# Fitting a minibinder to gamma-glutamylcyclotransferase

A phenylalanine sits in the middle of this site on gamma-glutamylcyclotransferase from Paraburkholderia, its ring touched by both helices of a 66-residue minibinder. Every structure and every effect on binding described here comes from a prediction, not a laboratory experiment.

Target sequence: MNSSNEFSYFAYGSNMSVRRIAVRLPSATVVTTGFVTGYKLAFDKLSKKDGSGKCDCEHTGDVGDRVYGVIFSVAHSERLALDTFEGAGKGYEPLSIRVETANGGMYALTYVATKKQPGLLPYHWYKQHVLVGAREANLPEDYVRTIEAVISIDDPDVVRTETELRTYSAG

Starting binder: QRRPLTRQEAAARRLVRASTRLDEVREEMRREGARGDRRLRRADQEAERQLKRAAKIFAEVYGDES

That ring is target Phe85. The binder's first helix runs past it toward target Ala81 and Ser77, the second reaches target Leu80, and the tail lies near target Ser14 and Tyr92. Each trial mutates the reference, the best design so far, and only an improvement replaces it.

## The first helix and the tail

Problem: What does Asp23Tyr/Ser66Val do?

Solution: It ranks better and becomes the reference. Binder Tyr23 trades a hydrogen bond to target His76 for packing against it. Val66 loses serine's hydrogen bond to target Glu86 but keeps its backbone bonds and nestles against target Tyr12, Glu86 and Tyr92. Added nonpolar contact at either position could explain the gain.

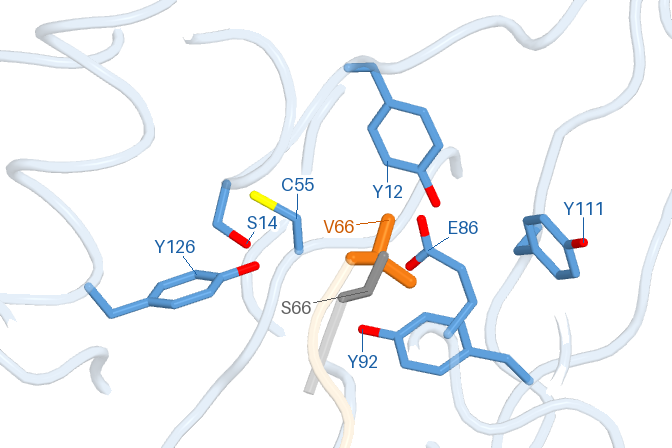
Ser66Val, with the old side chain gray, the new one orange, and target residues including Tyr12, Glu86 and Tyr92 blue. Throughout, dashed lines are the polar contacts of just the one model drawn; the text counts only contacts that most of the models share.

Problem: How does Leu15Gly/Thr20Glu fare?

Solution: Predicted affinity falls. Glycine gives up most of leucine's contact with target Ala81, Thr84 and Phe85, and generally destabilizes helices. Binder Glu20 keeps the backbone bond to target Ser77 but brings negative charge near target Glu78. Either could hurt.

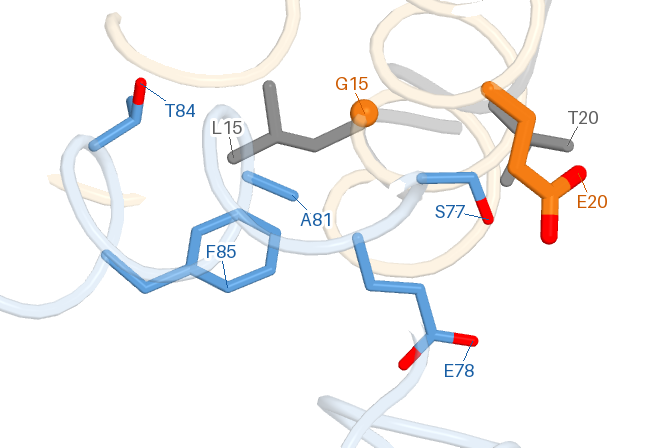
Leu15Gly/Thr20Glu beside target Ser77, Glu78, Ala81 and Phe85.

Problem: What about Thr20Leu alone?

Solution: It ranks worse. Threonine rests against target Ser77 and shares a backbone hydrogen bond with it, while leucine only grazes it. The larger side chain may hold the backbones apart.

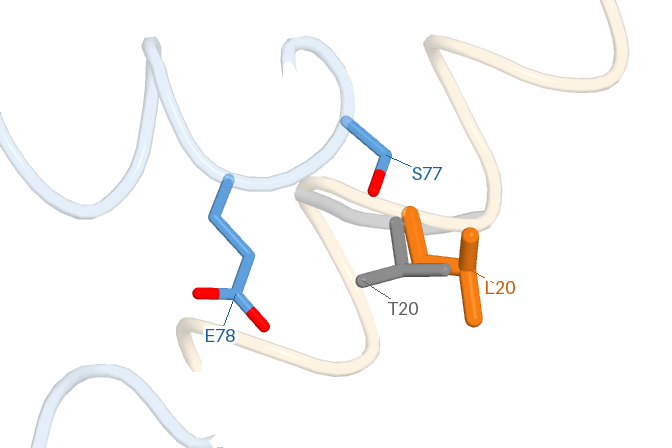
Thr20Leu near target Ser77 and Glu78.

Problem: What follows from Leu15Tyr/Ala59Leu?

Solution: The calculation strongly disfavors it. Binder Tyr15 keeps leucine's partners and adds a hydrogen bond to target Thr84, but binder Ser19 loses its bonds to the backbone of target Ser77 and Ala81. Leu59 remains peripheral. The bulky ring may displace the helix, though neither mutation is tested alone.

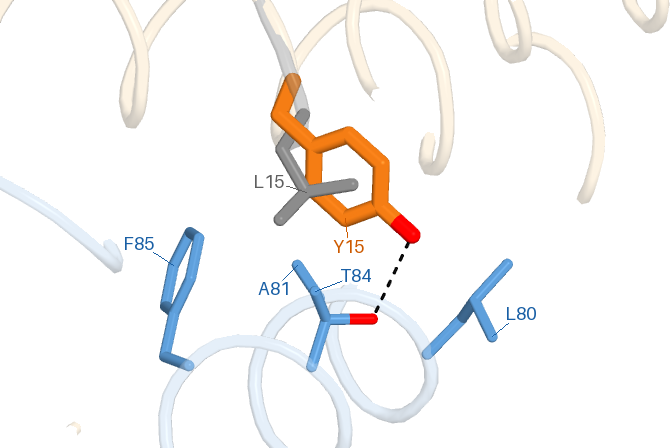
Leu15Tyr among target Leu80, Ala81, Thr84 and Phe85.

Problem: Does Ala12Ser/Val66Ile change the ranking?

Solution: Hardly at all. Binder Ser12 touches target Phe85 as alanine does. Ile66 leaves valine's partners, including target Tyr12 and Tyr92, for Phe85, suggesting that the tail has more than one workable position.

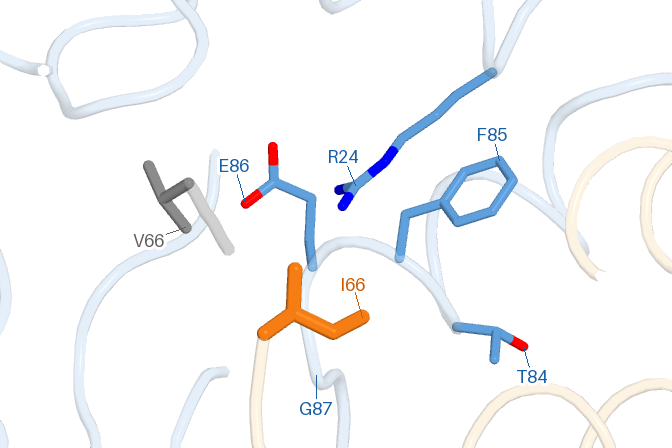
Val66Ile near target Phe85 and Glu86, with the old binder laid onto the new pose.

## Both helices along the target's central helix

Problem: What is the effect of Glu9Asp/Phe58Tyr?

Solution: Predicted affinity holds steady. Both mutations are conservative and preserve their contacts, binder Asp9 with target Val23 and binder Tyr58 with target Phe85.

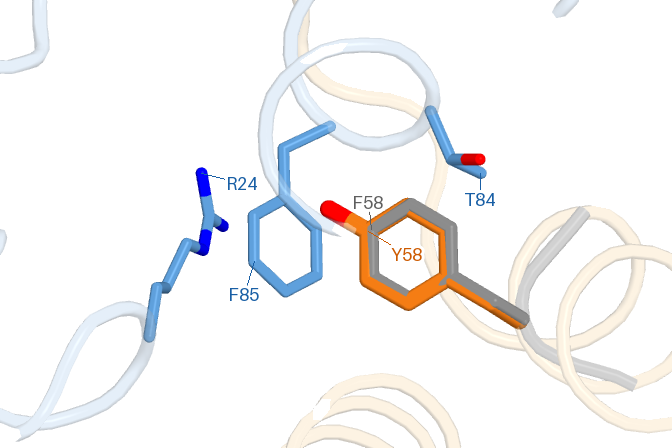
Phe58Tyr beside target Arg24, Thr84 and Phe85.

Problem: Where does Tyr23His/Val66Pro rank?

Solution: About level with the reference. Histidine offers another ring to target His76 and Ser77. Proline, which has no backbone NH, stays against target Glu86 but loses the bonds to target Ser14 and Tyr126. The contacts don't explain why there is no net cost.

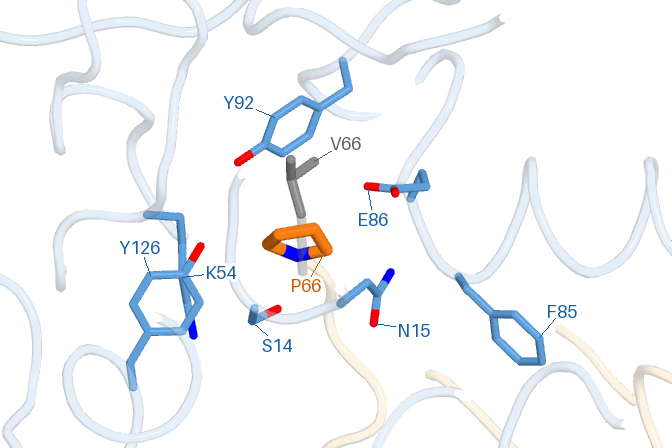
Val66Pro with target Ser14, Glu86, Tyr92 and Tyr126.

Problem: What happens with Leu51Phe?

Solution: It is predicted to strengthen binding and is carried forward. Both side chains reach from the binder's second helix to target Leu80. The ring may fit that hydrophobic neighbor better, but no new partner accounts for the gain.

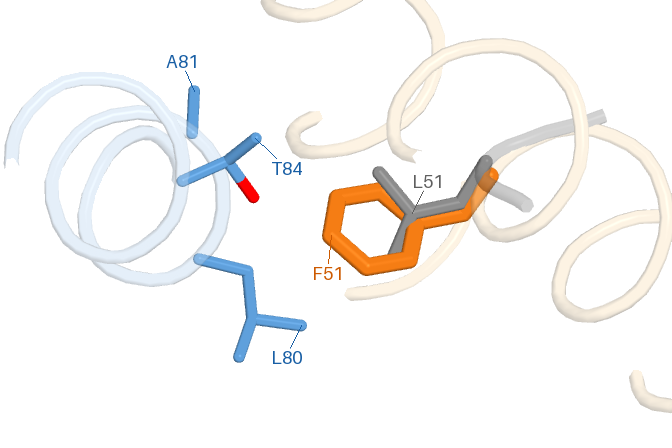
Leu51Phe beside target Leu80, Ala81 and Thr84.

Problem: How does Gln8Lys/Phe58Tyr compare?

Solution: Predicted affinity rises, and both mutations join the reference. Where glutamine only brushes target Glu164, binder Lys8 forms a salt bridge, despite the nearby positive charge of target Arg20. Binder Tyr58 touches target Thr84 as well as Phe85. The earlier neutral result with Tyr58 points toward Lys8, but that trial had a different partner mutation and reference.

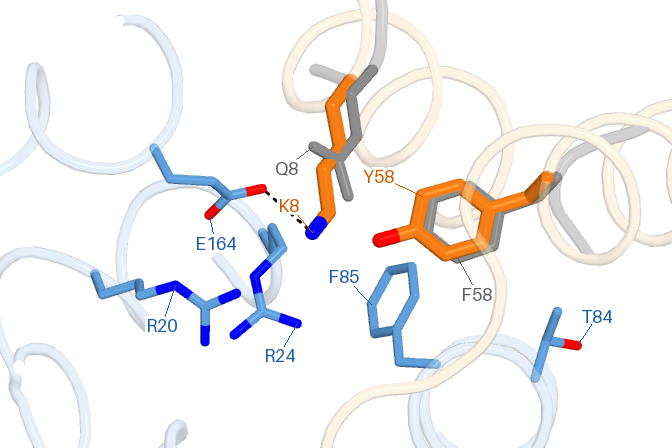
Gln8Lys/Phe58Tyr with target Arg20, Thr84, Phe85 and Glu164.

## The tail's charges and the first helix's contact face

Problem: What does Phe51Val/Asp64Asn do?

Solution: The ranking is essentially unchanged. Binder Asn64 replaces a salt bridge to target Lys45 with a hydrogen bond, Val51 nearly loses target Leu80, and binder Ser19 lets go of target Ala81. Given the earlier gain from Phe51, this tolerance is unexplained.

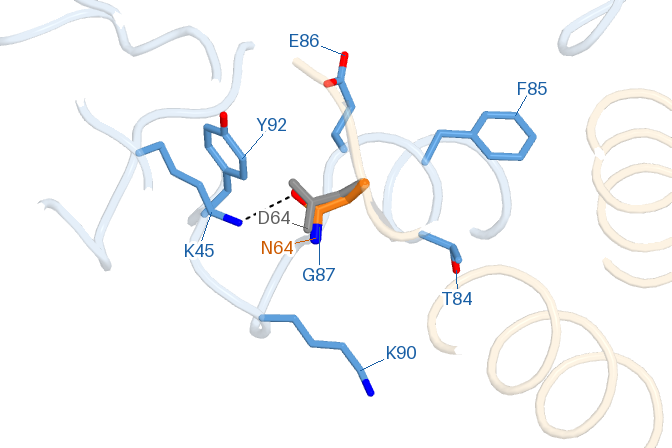
Asp64Asn near target Lys45, Glu86, Gly87 and Tyr92.

Problem: And Leu5Tyr/Glu65Lys?

Solution: This pair is predicted to weaken binding. Binder Glu65 pairs with target Arg20, touches target Trp125 and bonds to the Phe85 backbone. Lysine forfeits these and faces Arg20 with a like charge, which may outweigh its new salt bridge to target Glu164. Binder Tyr5 finds no steady partner, and its neighbors Arg3 and Thr6 lose contacts too.

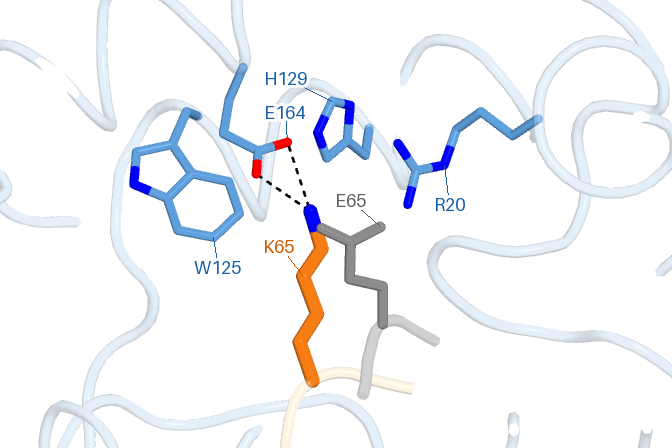
Glu65Lys near target Arg20, Trp125 and Glu164, with the old binder laid onto the new pose.

Problem: How does Val16Ala/Val66Pro turn out?

Solution: It ranks worse. Binder Val16 fills the space among target Pro26, Glu78, Ala81 and Phe85, which alanine scarcely reaches. Pro66 loses the backbone bonding to target Ser14. Since proline was tolerated in an earlier pair, Ala16 is the likelier cause.

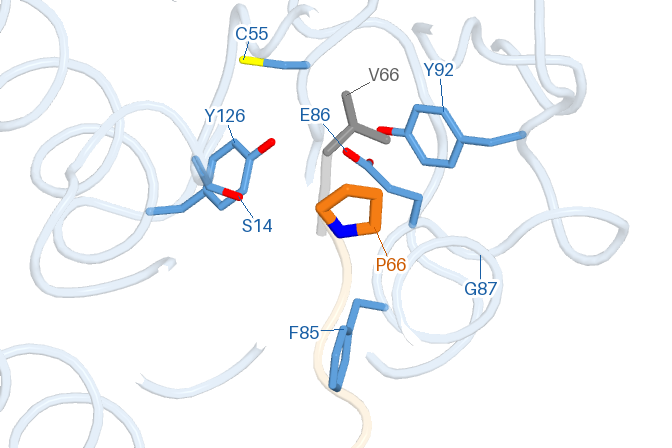
Val66Pro beside target Ser14, Glu86 and Tyr92.

Problem: What comes of Ser19Leu?

Solution: Predicted affinity falls sharply. The small serine hydrogen-bonds to the backbone of target Ser77 and Ala81. Leucine touches target Leu80 and Ala81 but has no hydroxyl to offer. Binder Ala12 and Leu15 also lose contacts, suggesting that its bulk shifts the helix.

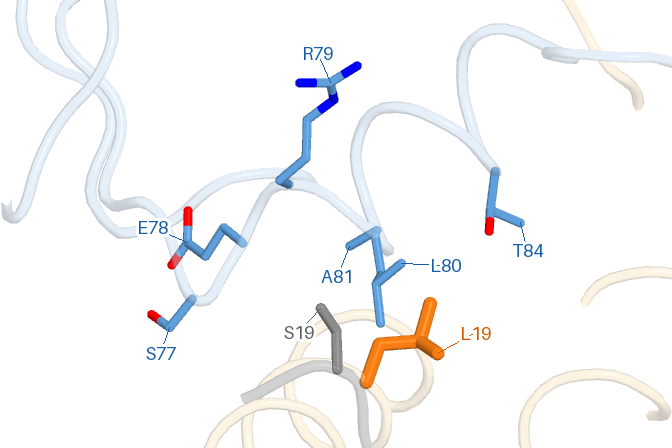
Ser19Leu against target Ser77, Leu80 and Ala81.

Problem: Does Gln1Met/Glu65Asp make a difference?

Solution: The calculation has no clear preference. Binder position 1 has no steady contact either way. Asp65 loses target Trp125 but keeps the salt bridge to target Arg20 and adds one to Arg24, so either acid seems to suit this basic patch.

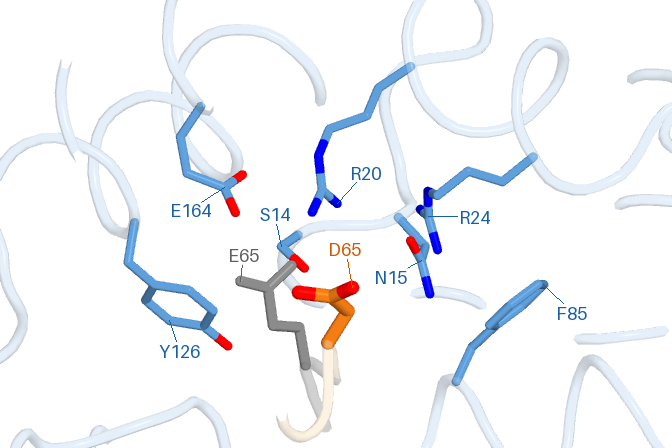
Glu65Asp with target Ser14, Asn15, Arg20 and Arg24.

Problem: What is the result of Tyr23Glu/Asp64Ser?

Solution: It ranks about the same. Binder Glu23 still lies against target His76 and Ser77, so a ring appears optional there. Ser64 retains only target Glu86, again suggesting that the salt bridge to target Lys45 is dispensable.

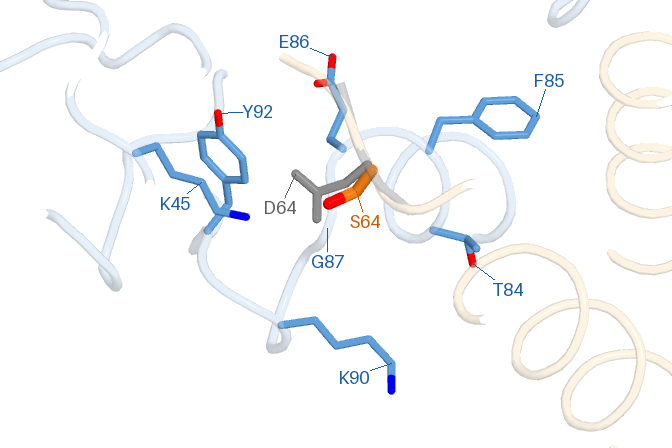
Asp64Ser near target Lys45, Glu86 and Tyr92.

Problem: How does Ser19His/Val66Tyr fare?

Solution: It ranks far worse. No reliable pose emerges, so the new contacts are unknown. Crowding at binder position 19 would agree with the Ser19Leu result, but the large Tyr66 may also contribute.

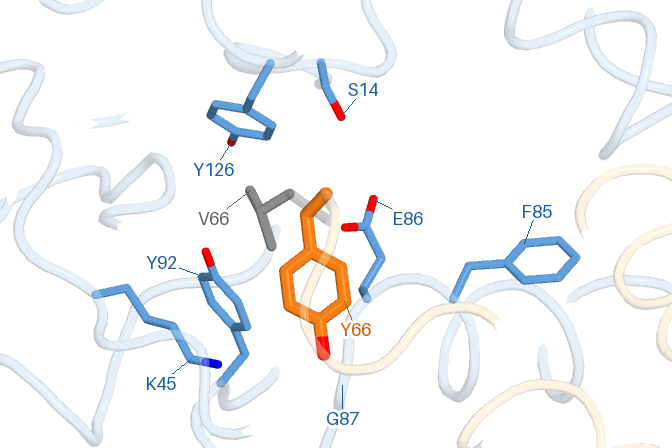
Val66Tyr near target Ser14, Glu86 and Tyr92, with the variant laid onto the earlier design's pose.

## The edges of the interface

Problem: What does Arg3Ala/Tyr62Gln bring?

Solution: It is disfavored by the calculation. Alanine loses arginine's contact with target Arg166, and binder Thr6 comes away from target Thr163 and Arg166. Binder position 62 makes only glancing contact either way, so a loosened N-terminal loop is a plausible, unproven cause.

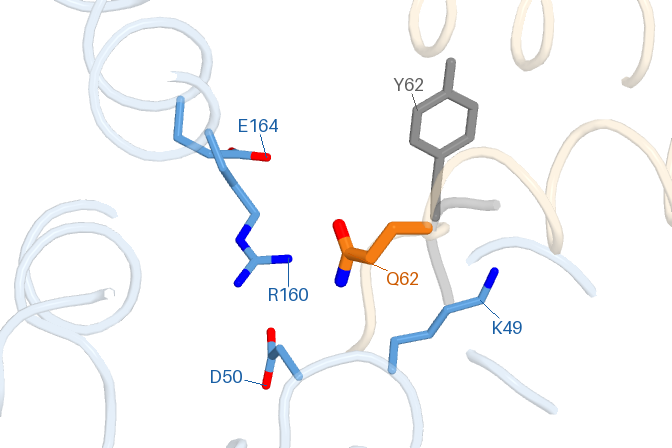
Tyr62Gln near target Lys49, Arg160 and Glu164.

Problem: What about Arg3Asp?

Solution: Predicted affinity stays about where it is. Aspartate forms a salt bridge with target Arg166, and binder Pro4 and Leu5 settle against target Thr163 while binder Thr6 loses its contacts. The loop seems to exchange one attachment for a comparable one.

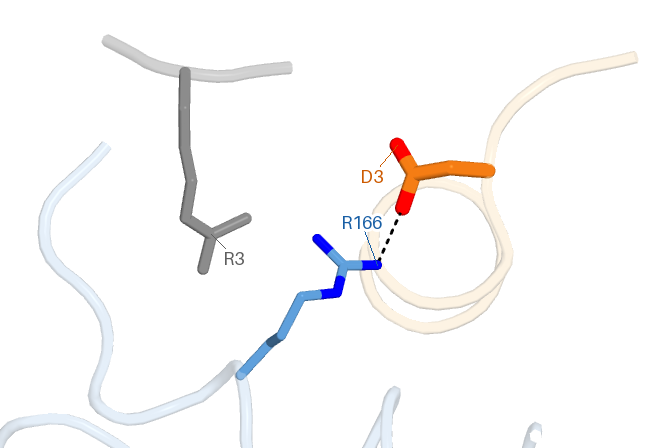
Arg3Asp beside target Arg166, with the old binder laid onto the new pose.

Problem: Where does Leu22Glu/Val66Glu land?

Solution: It is predicted to weaken binding greatly, and the binder cannot be placed with confidence. In the reference, Leu22 lies near target Leu80, and Val66 sits beside target Glu86 and aromatic rings. Charge in nonpolar surroundings, or repulsion from Glu86, could be responsible.

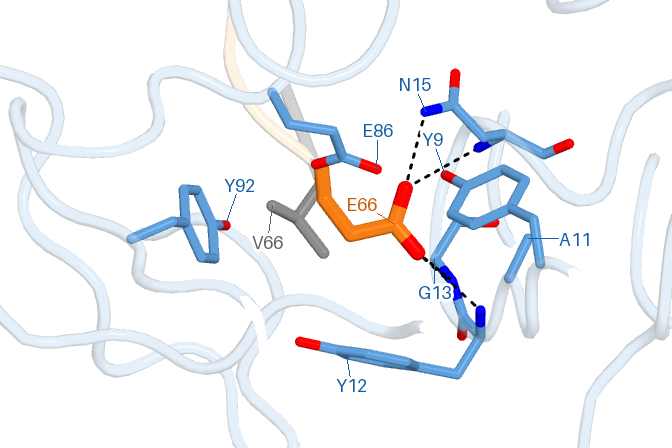
Val66Glu among target Tyr12, Glu86 and Tyr92.

## What this target wants

The best design carries Gln8Lys/Asp23Tyr/Leu51Phe/Phe58Tyr/Ser66Val. It ranks far better than the start, and its interface is predicted with confidence.

Final binder: QRRPLTRKEAAARRLVRASTRLYEVREEMRREGARGDRRLRRADQEAERQFKRAAKIYAEVYGDEV

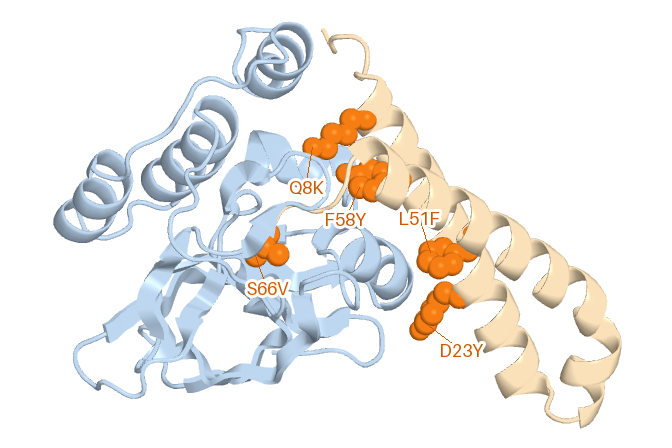
The final complex, with the target pale blue, the binder pale orange, and side chains that differ from the start as orange spheres.

The predictions favor a first helix that fits closely around target Ser77, Ala81 and Phe85. The clearest preferences are for small hydroxyl-bearing residues, Ser19 and Thr20, where leucine alone does harm. Paired mutations also suggest keeping the binder's medium-sized hydrophobic Leu15 and Val16.

On the second helix, they favor phenylalanine over leucine at position 51, facing target Leu80, although valine is tolerated in one pair. Either phenylalanine or tyrosine at binder position 58 can meet target Phe85.

Around this core, with less certainty, they favor lysine at binder position 8 for target Glu164, an acid at 65 for target Arg20, a compact nonpolar residue at 66, and an N-terminal loop that reaches target Arg166. Binder positions 23 and 64 accept several side chains.

Above all, the predictions argue against bulk at binder position 19. Glycine or tyrosine at 15, alanine at 16, glutamate at 20 or 22, lysine at 65, and tyrosine or glutamate at 66 also merit caution, though each appears only as half of a disfavored pair.